The starting design is a 74-residue helical minibinder set against an N-acetyltransferase domain-containing protein.

Target sequence: MEIRKYQSNDIKEIAKLFYETVHTINKTDYSKEQLAVWATGDIDITKWDISFQSHHSFVALENDVIVGFGDIDETGYLDRLYVHKNFQGRGIATAICDLLEKEVSVDCIQVHASITAKPFFLKRGYKVIKEQEVERQGVLLTNYLMEKCL

Starting binder sequence: VRRLRLLLKGREFLDDDPRFAIAYITYVAQQVKGDPEYEEILEEALRAAEPVIRRMSRREYERLMRLLEIVERR

Structure prediction before any mutation:
């Protein structure tokens, strides 16, 4: 497994990974309607590319295939962390998250964790600050504001 | 030409997305840091995003301001 910085040419492979992971891994904790508004299959590549470029953004590779990605901004907001559906349970999320946390010089790191991701962040020492609902296209999805102070 | 390309990339998506607006402004600031025209270019990006900035939550606005401060210090 190799981890490197995000490049704009990664975006289409990332979009596919994101869609497949949400619709397989996250279906354990979310309804089909919720998954559909979370990962529509039509992410805005320009928005995501600009977002990744403004953040500390990394991709994990296995045999030249992107198997995970994540990003964090300079304020310590961990925006995204996703691992390929076929590569779960191999420490990829841990490796990416270790790099993300190392890239910032902040007192606390925050994340809006899905129901599915909450146990992962609890094990990393994040604490639940608030359970919240976010609305997307009229559909409510539960997530958790979680924080780790360094 | 480089300045115009930078300011126009993604600009059409600013109106309804405060999170994207933060990313757009931060990206512009990062790309032009150290440029003699830094302040002018950043002000153009801020002007383009003004409608969504006006609608941001206080938390979103504070995050934007913190990001810009960090970029200026580096």
């Amino acid at each position: 497994m190799e981890i490197r910085k995000y490049q704009s040419n990664d975006i289409k492979e990332i979009a596919k990974l994101f869609y497949e992971t949400v619709h397989t891994i996250n279906k354990t904790d979310y309804s089909k309607e919720q998954l559909a508004v979370w990962a529509t299959g039509d992410i805005d590549i320009t928005k995501w590319d600009i977002s990744f470029q403004s953040h500390h953004s990394f991709v994990a590779l296995e045999n030249d295939v992107i198997v995970g990605f994540g990003d964090i901004d300079e304020t310590g907001y961990l925006d995204r962390l996703y691992v390929h559906k076929n590569f779960q349970g191999r420490g990829i999320a841990t490796a990416i998250c270790d790099l993300l946390e190392k890239e910032v010089s902040v007192d606390c790191i925050q994340v809006h964790a899905s129901i599915t991701a909450k146990p992962f962040f609890l094990k990393r020492g994040y604490k639940v600050i608030k359970e919240q609902e976010v609305e997307r296209q009229g559909v409510l999805l539960t997530n958790y504001l979680m924080e780790k102070c360094l | 030409v480089r300045r115009l390309r930078l300011l126009l990339k993604g600009r059409e998506f600013l109106d309804d997305d405060p999170r994207f607006a933060i990313a757009y402004i931060t990206y512009v600031a990062q790309q032009v840091k150290g440029d003699p025209e830094y302040e002018e270019i950043l002000e153009e990006a801020l002007r383009a995003a003004e409608p969504v900035i006006r609608r941001m939550s206080r938390r979103e606005y504070e995050r934007l301001m913190r990001l810009l401060e960090i970029v200026e210090r580096r």

Binder helix 2 lies along a target helix, placing F20, A23, T26, Y27 and Q30 against the face formed by target K47, I50, S51, Q53 and S54. Binder helix 4 covers a second patch, where R63, R66, L67 and I70 meet target D73, E74, T75 and Y77. All structures and binding changes described here are computational predictions, not experimental observations. Each design is compared with its parent, the best design up to that point, and residues belong to the binder unless marked as the target's.

Predicted affinity for the target after F13->Y + R19->V is about unchanged, and the starting design remains the parent. Y13 stays against target K47 and exchanges contact with target T46 for a hydrogen bond to target D44. V19 gives up a salt bridge to target D79 but also removes a positive charge near target R136, so gains and losses may cancel.

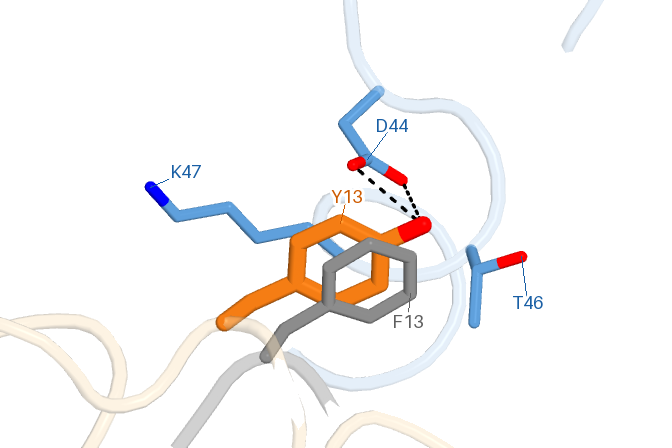
F13->Y beside target D44, T46 and K47, with the old side chain gray, the new one orange and target residues blue. Here and below, any dashes link polar atoms that lie close in one sampled model; the description keeps to bonds found in a majority of the models.

Computed affinity after F13->N + D17->W + A23->Y stands far below that of the parent. In the parent, F13 rests on target T46 and K47, D17 pairs with that lysine, and A23 faces target S51. The variant cannot be placed reliably, but a tyrosine may be too large for the space alanine fills between the helices.

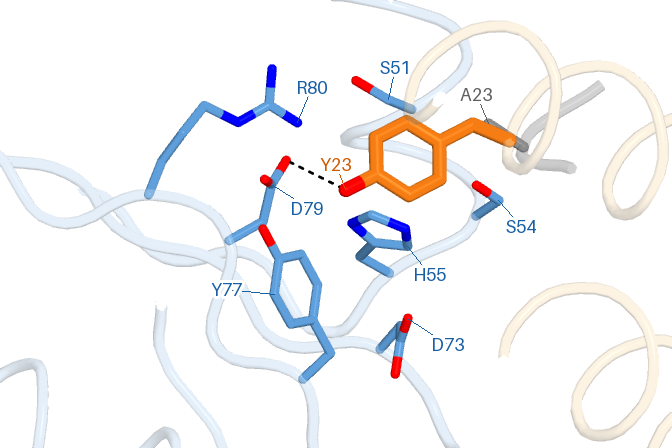
A23->Y among target S51, S54, H55 and Y77.

Y27->E + R66->K + I70->M is predicted to destabilize the complex greatly. Y27 had covered target I50 and Q53, while R66 and I70 met target T75 and E74, respectively. No dependable binding geometry emerges. Putting a carboxylate in place of a ring beside an isoleucine is a plausible cause, though the milder substitutions may contribute.

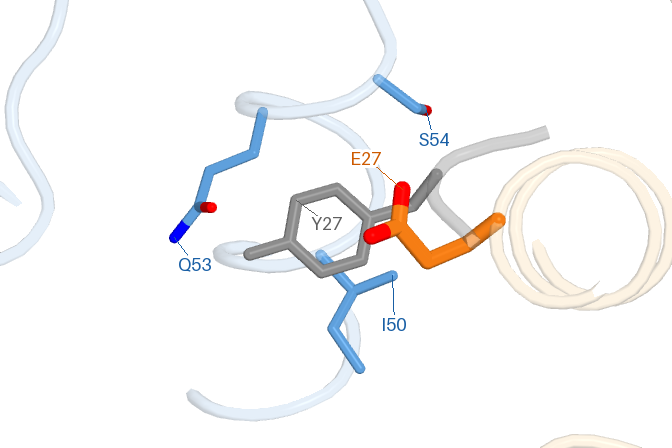
Y27->E with target I50, Q53 and S54.

With F20->Q + A23->H + Q30->T, modelled affinity is sharply diminished, and the new contacts are uncertain. The design removes the ring lying on target K47 and I50, enlarges the residue facing target S51, and shortens the side chain that hydrogen-bonds to the backbone of target S54. Any of these could unseat helix 2.

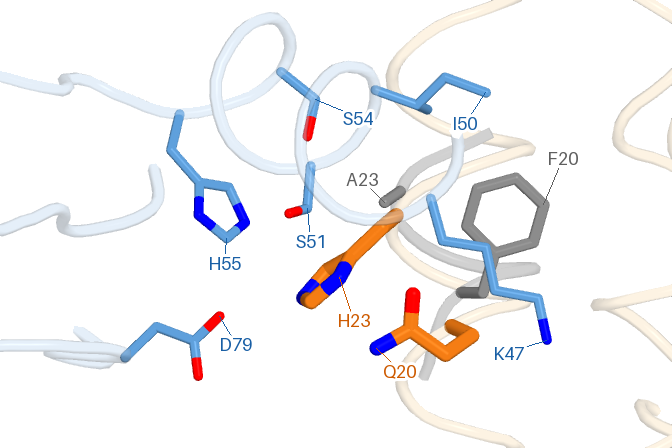
A23->H and F20->Q near target K47, I50, S51 and S54.

Expected affinity after A23->T + R63->N + L67->Y is greatly reduced, with no well-defined arrangement of the chains. Asparagine lacks the charge and reach behind the salt bridge from R63 to target D73. Tyrosine may crowd the target's D73 to T75 loop, where L67 sits, and threonine adds a branch opposite target S51.

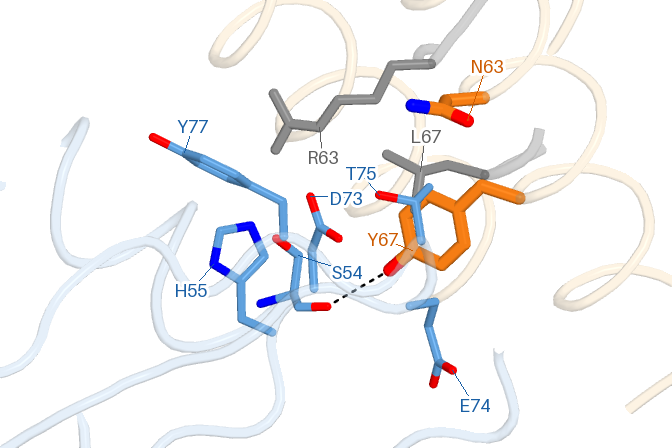
L67->Y and R63->N at target D73, E74, T75 and Y77.

After L7->G + K9->F + F20->H, predicted affinity falls far below the parent's. K9 and F20 both touch target I50 in the parent, whereas L7 has no lasting target contact. The variant's placement is unresolved; glycine may weaken helix 1, and histidine offers a more polar surface than phenylalanine.

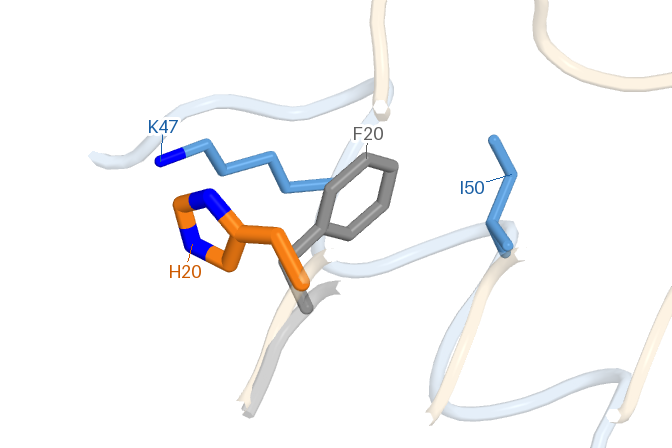
F20->H, overlaid on the parent's pose, with target K47 and I50.

D17->F + R63->Y + I70->T strongly destabilizes the modelled complex, leaving its geometry in doubt. The charges that paired D17 with target K47 and R63 with target D73 are gone, and the side chain that met target E74 is smaller. Losing charge complementarity at both patches could account for the result.

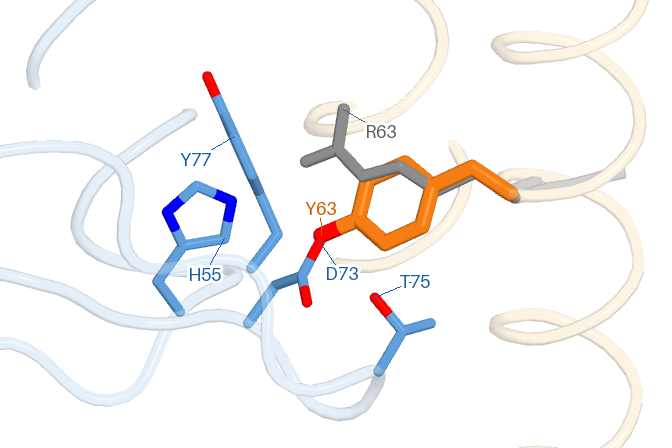
R63->Y, superposed on the parent's pose, near target H55, D73, T75 and Y77.

For T26->L + R66->T + R74->Y, computed affinity is much diminished. Previously T26 touched target S54, R66 lay on target T75, and R74 formed a salt bridge with target E74. Without a trustworthy structure the cause stays open, although threonine at 66 has less reach than arginine and suits a helix less well.

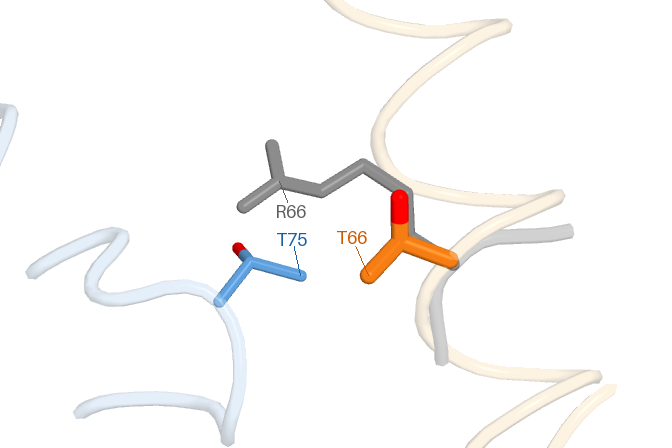
R66->T next to target T75.

Predicted affinity after L8->I + K9->L + E43->A is improved, and this design becomes the parent. L9 contacts target I50 as lysine did, but offers it an uncharged, hydrophobic partner. Positions 8 and 43 make no persistent target contact before or after. The better match at position 9 is a reasonable explanation, though effects on the binder's own fold cannot be excluded.

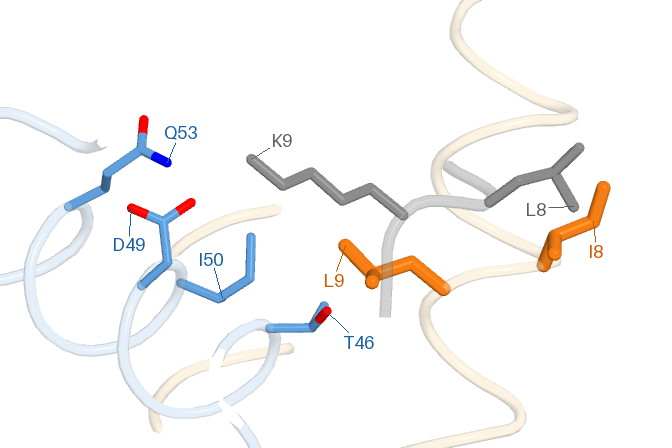
K9->L and L8->I with target T46, D49, I50 and Q53.

Modelled affinity after Y24->F + R74->A stands above that of the parent, and both substitutions are carried forward. Y24 only grazed target I50, whereas F24, lacking the hydroxyl, settles against it. A74 abandons the salt bridge to target E74, which thus appears dispensable. Elsewhere, R19 gains contact with target Y77 and T26 leaves target S54. Closer nonpolar packing may underlie the gain.

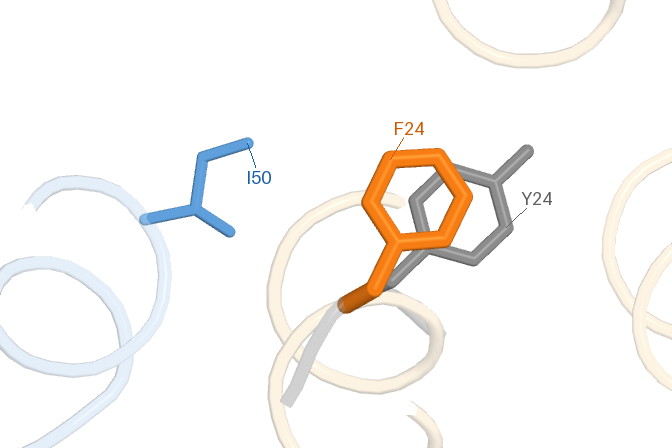
Y24->F beside target I50.

R19->Q + F24->L + R59->E is expected to destabilize the complex severely. In the parent, R19 hydrogen-bonds to target Y77, F24 meets target I50 and R59 touches target L145. The variant has no clear binding mode. Since valine at 19 was tolerated earlier, suspicion falls more on the lost ring at 24 or the reversed charge at 59.

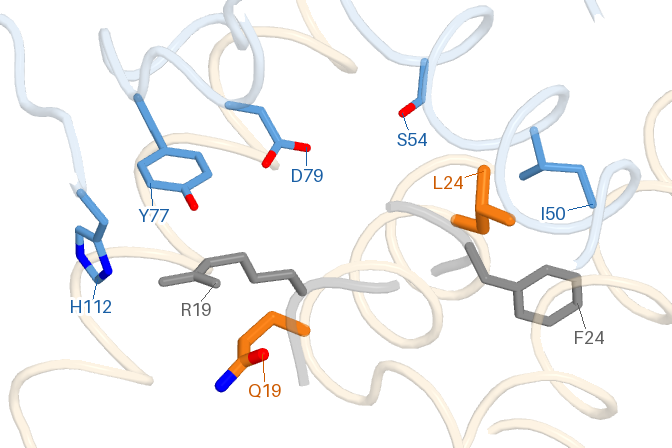
R19->Q and F24->L, laid onto the parent's pose, with target I50, S54, Y77 and D79.

With R19->W + F20->W + Y27->W, predicted affinity is roughly retained, and the parent is kept. W19 leaves target Y77 to lie on target K47 and S51 and hydrogen-bond to target D79. W20 keeps target K47 but trades target W48 and S51 for I50. W27 preserves the packing on target I50 and Q53, adding a hydrogen bond to the latter. These positions seem to accept larger rings without net benefit.

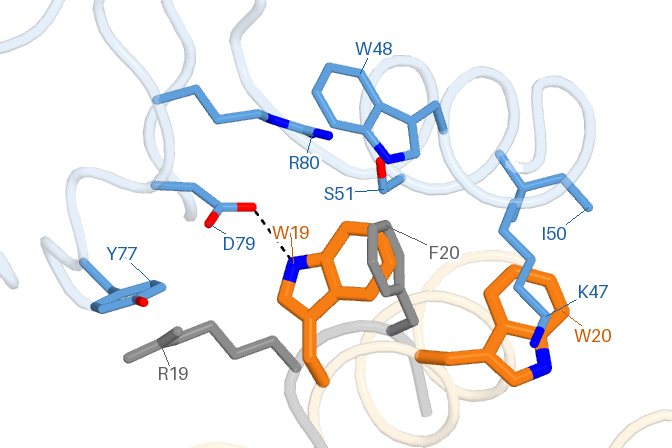
R19->W and F20->W among target K47, W48, I50, S51 and D79.

Computed affinity after D16->S + F20->L + R66->K is reduced. S16 holds target K47 by a hydrogen bond where aspartate made a salt bridge. L20 still reaches target K47 and W48 but not S51, and K66 stays on target T75 without arginine's hydrogen bond to its backbone. Each replacement preserves only part of an interaction, and the losses may add up.

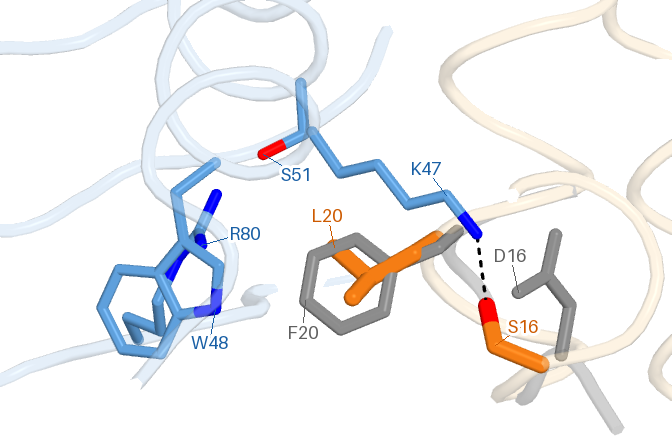
F20->L and D16->S near target K47, W48, S51 and R80.

Expected affinity after R11->W + Y27->G + L67->P lies far below the parent's, and no reliable complex is obtained. R11 had no stable target contact, but glycine strips away the ring covering target I50 and Q53. Proline replaces the leucine on target D73, E74 and T75 and, lacking an amide hydrogen, probably distorts helix 4.

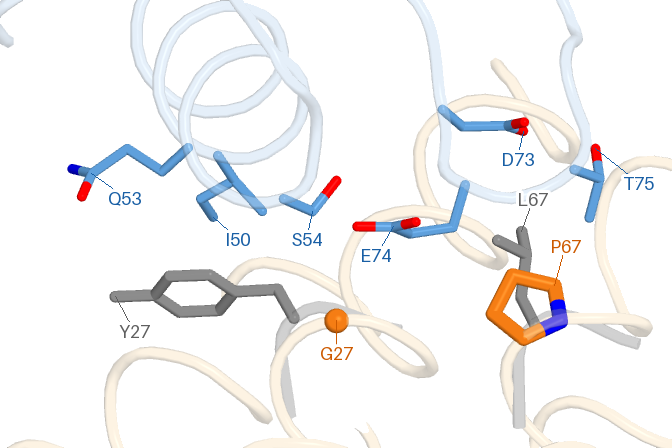
L67->P and Y27->G, overlaid on the parent's pose, with target I50, Q53, D73, E74 and T75.

Y27->I + R59->P + L67->F greatly destabilizes the predicted complex. The substitutions alter the residues resting on target I50 and Q53, on target L145 and on the target's D73 to T75 loop, and their new contacts cannot be assigned. Although 27 and 67 remain hydrophobic, their shapes change, and proline in helix 4 may do damage of its own.

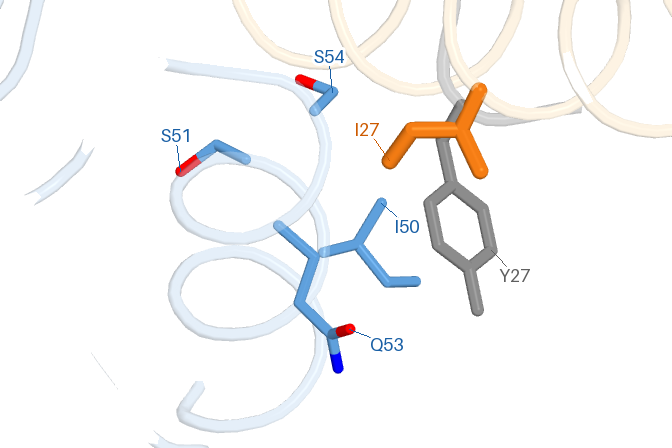
Y27->I, superposed on the parent's pose, beside target I50, S51, Q53 and S54.

With R11->I + E12->R + R59->L, modelled affinity is improved, making this the new parent. Loop positions 11 and 12, previously without consistent target contact, now engage target K47, I11 by packing and R12 through a backbone hydrogen bond. L7 also reaches target I50, while position 59 releases target L145 and R19 no longer lies against target Y77. A closer fit of the loop around the lysine may outweigh those losses.

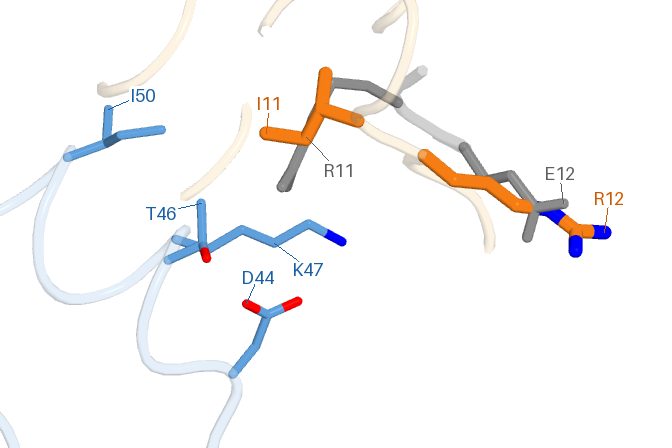
R11->I and E12->R near target D44, T46, K47 and I50.

Predicted affinity after A23->Y + L67->H is greatly reduced. Y23 keeps target S51 and adds target H55, but Q30 loses both its packing and its hydrogen bond at target S54, suggesting that the ring wedges the helices apart. H67 retains target D73 and T75 but not E74. R19 is no longer near the like charge of target R80, which evidently does not compensate.

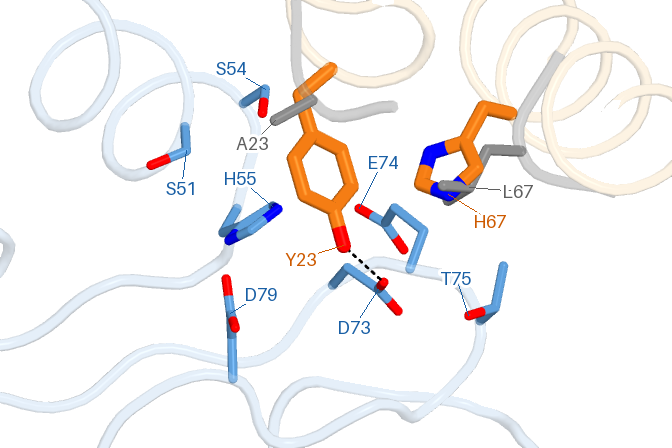
A23->Y and L67->H among target S51, S54, H55, D73, E74 and T75.

Computed affinity after D17->W + A23->S + I70->Y stands below that of the parent. W17 exchanges a salt bridge with target R136 for packing on target V134, R136 and L141, and D15 gains a backbone hydrogen bond to that arginine. S23 stays on target S51, and Y70 adds a hydrogen bond to its contact with target E74. The contacts do not readily explain the decline, though the lost charge pair may matter.

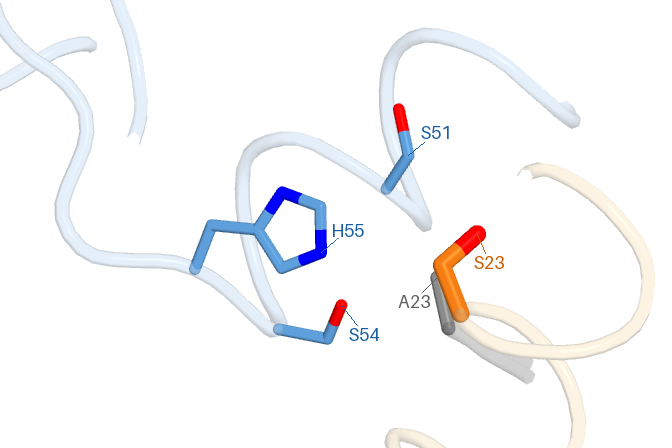
A23->S facing target S51, S54 and H55.

F20->R + R66->E is predicted to destabilize the complex heavily, and the binder's position becomes uncertain. Arginine replaces the ring on target K47, W48 and S51, probably bringing positive charge near the lysine. Glutamate replaces the arginine on target T75 and could be repelled by neighboring target D73 and E74.

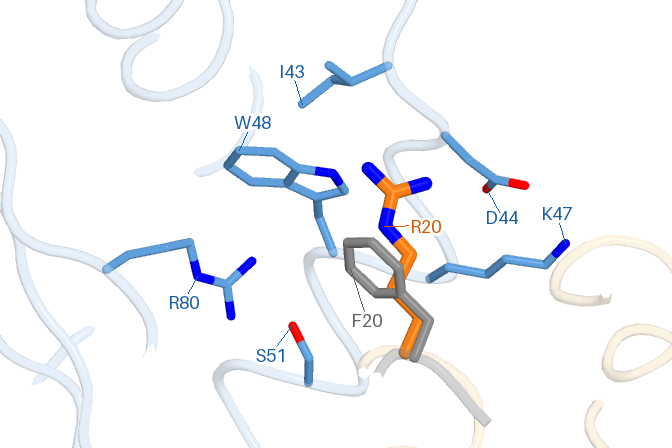
F20->R, laid onto the parent's pose, with target K47, W48, S51 and R80.

The best design overall carries L8->I + K9->L + R11->I + E12->R + Y24->F + E43->A + R59->L + R74->A. It is predicted to bind far better than the starting design, and its interface is modelled with confidence.

Final binder sequence: VRRLRLLILGIRFLDDDPRFAIAFITYVAQQVKGDPEYEEILAEALRAAEPVIRRMSRLEYERLMRLLEIVERA

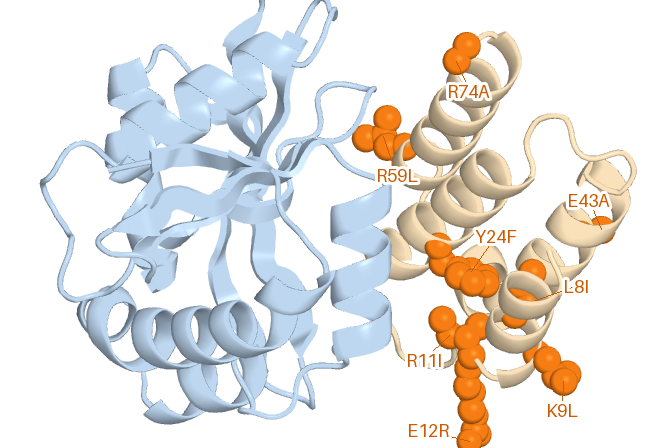
The whole final complex, with the target pale blue, the binder pale orange and side chains that differ from the start as orange spheres.

Against this target, the predictions favor nonpolar cover for target I50, supplied by L7, F24 and Y27, and close enclosure of target K47 by I11, F13 and F20, with a backbone hydrogen bond from R12 and a salt bridge from D16. Positions 20 and 27 do best with large, mostly nonpolar aromatic rings, and position 23 with alanine, whose small size appears to let Q30 reach target S54. At the acidic target loop, the favored set is R63 paired with target D73, R66 on target T75, and aliphatic L67 and I70. An acid at 17 suits the nearby basic target residues, while arginine is dispensable at 19, 59 and 74.

The predictions disfavor bulk at 23, strongly polar or smaller residues at 20 and 27, rings at 67, glycine or proline within the helices, and acid at 66. Because every design combines substitutions, these preferences are inferred from patterns across designs, and none is established for a single position alone.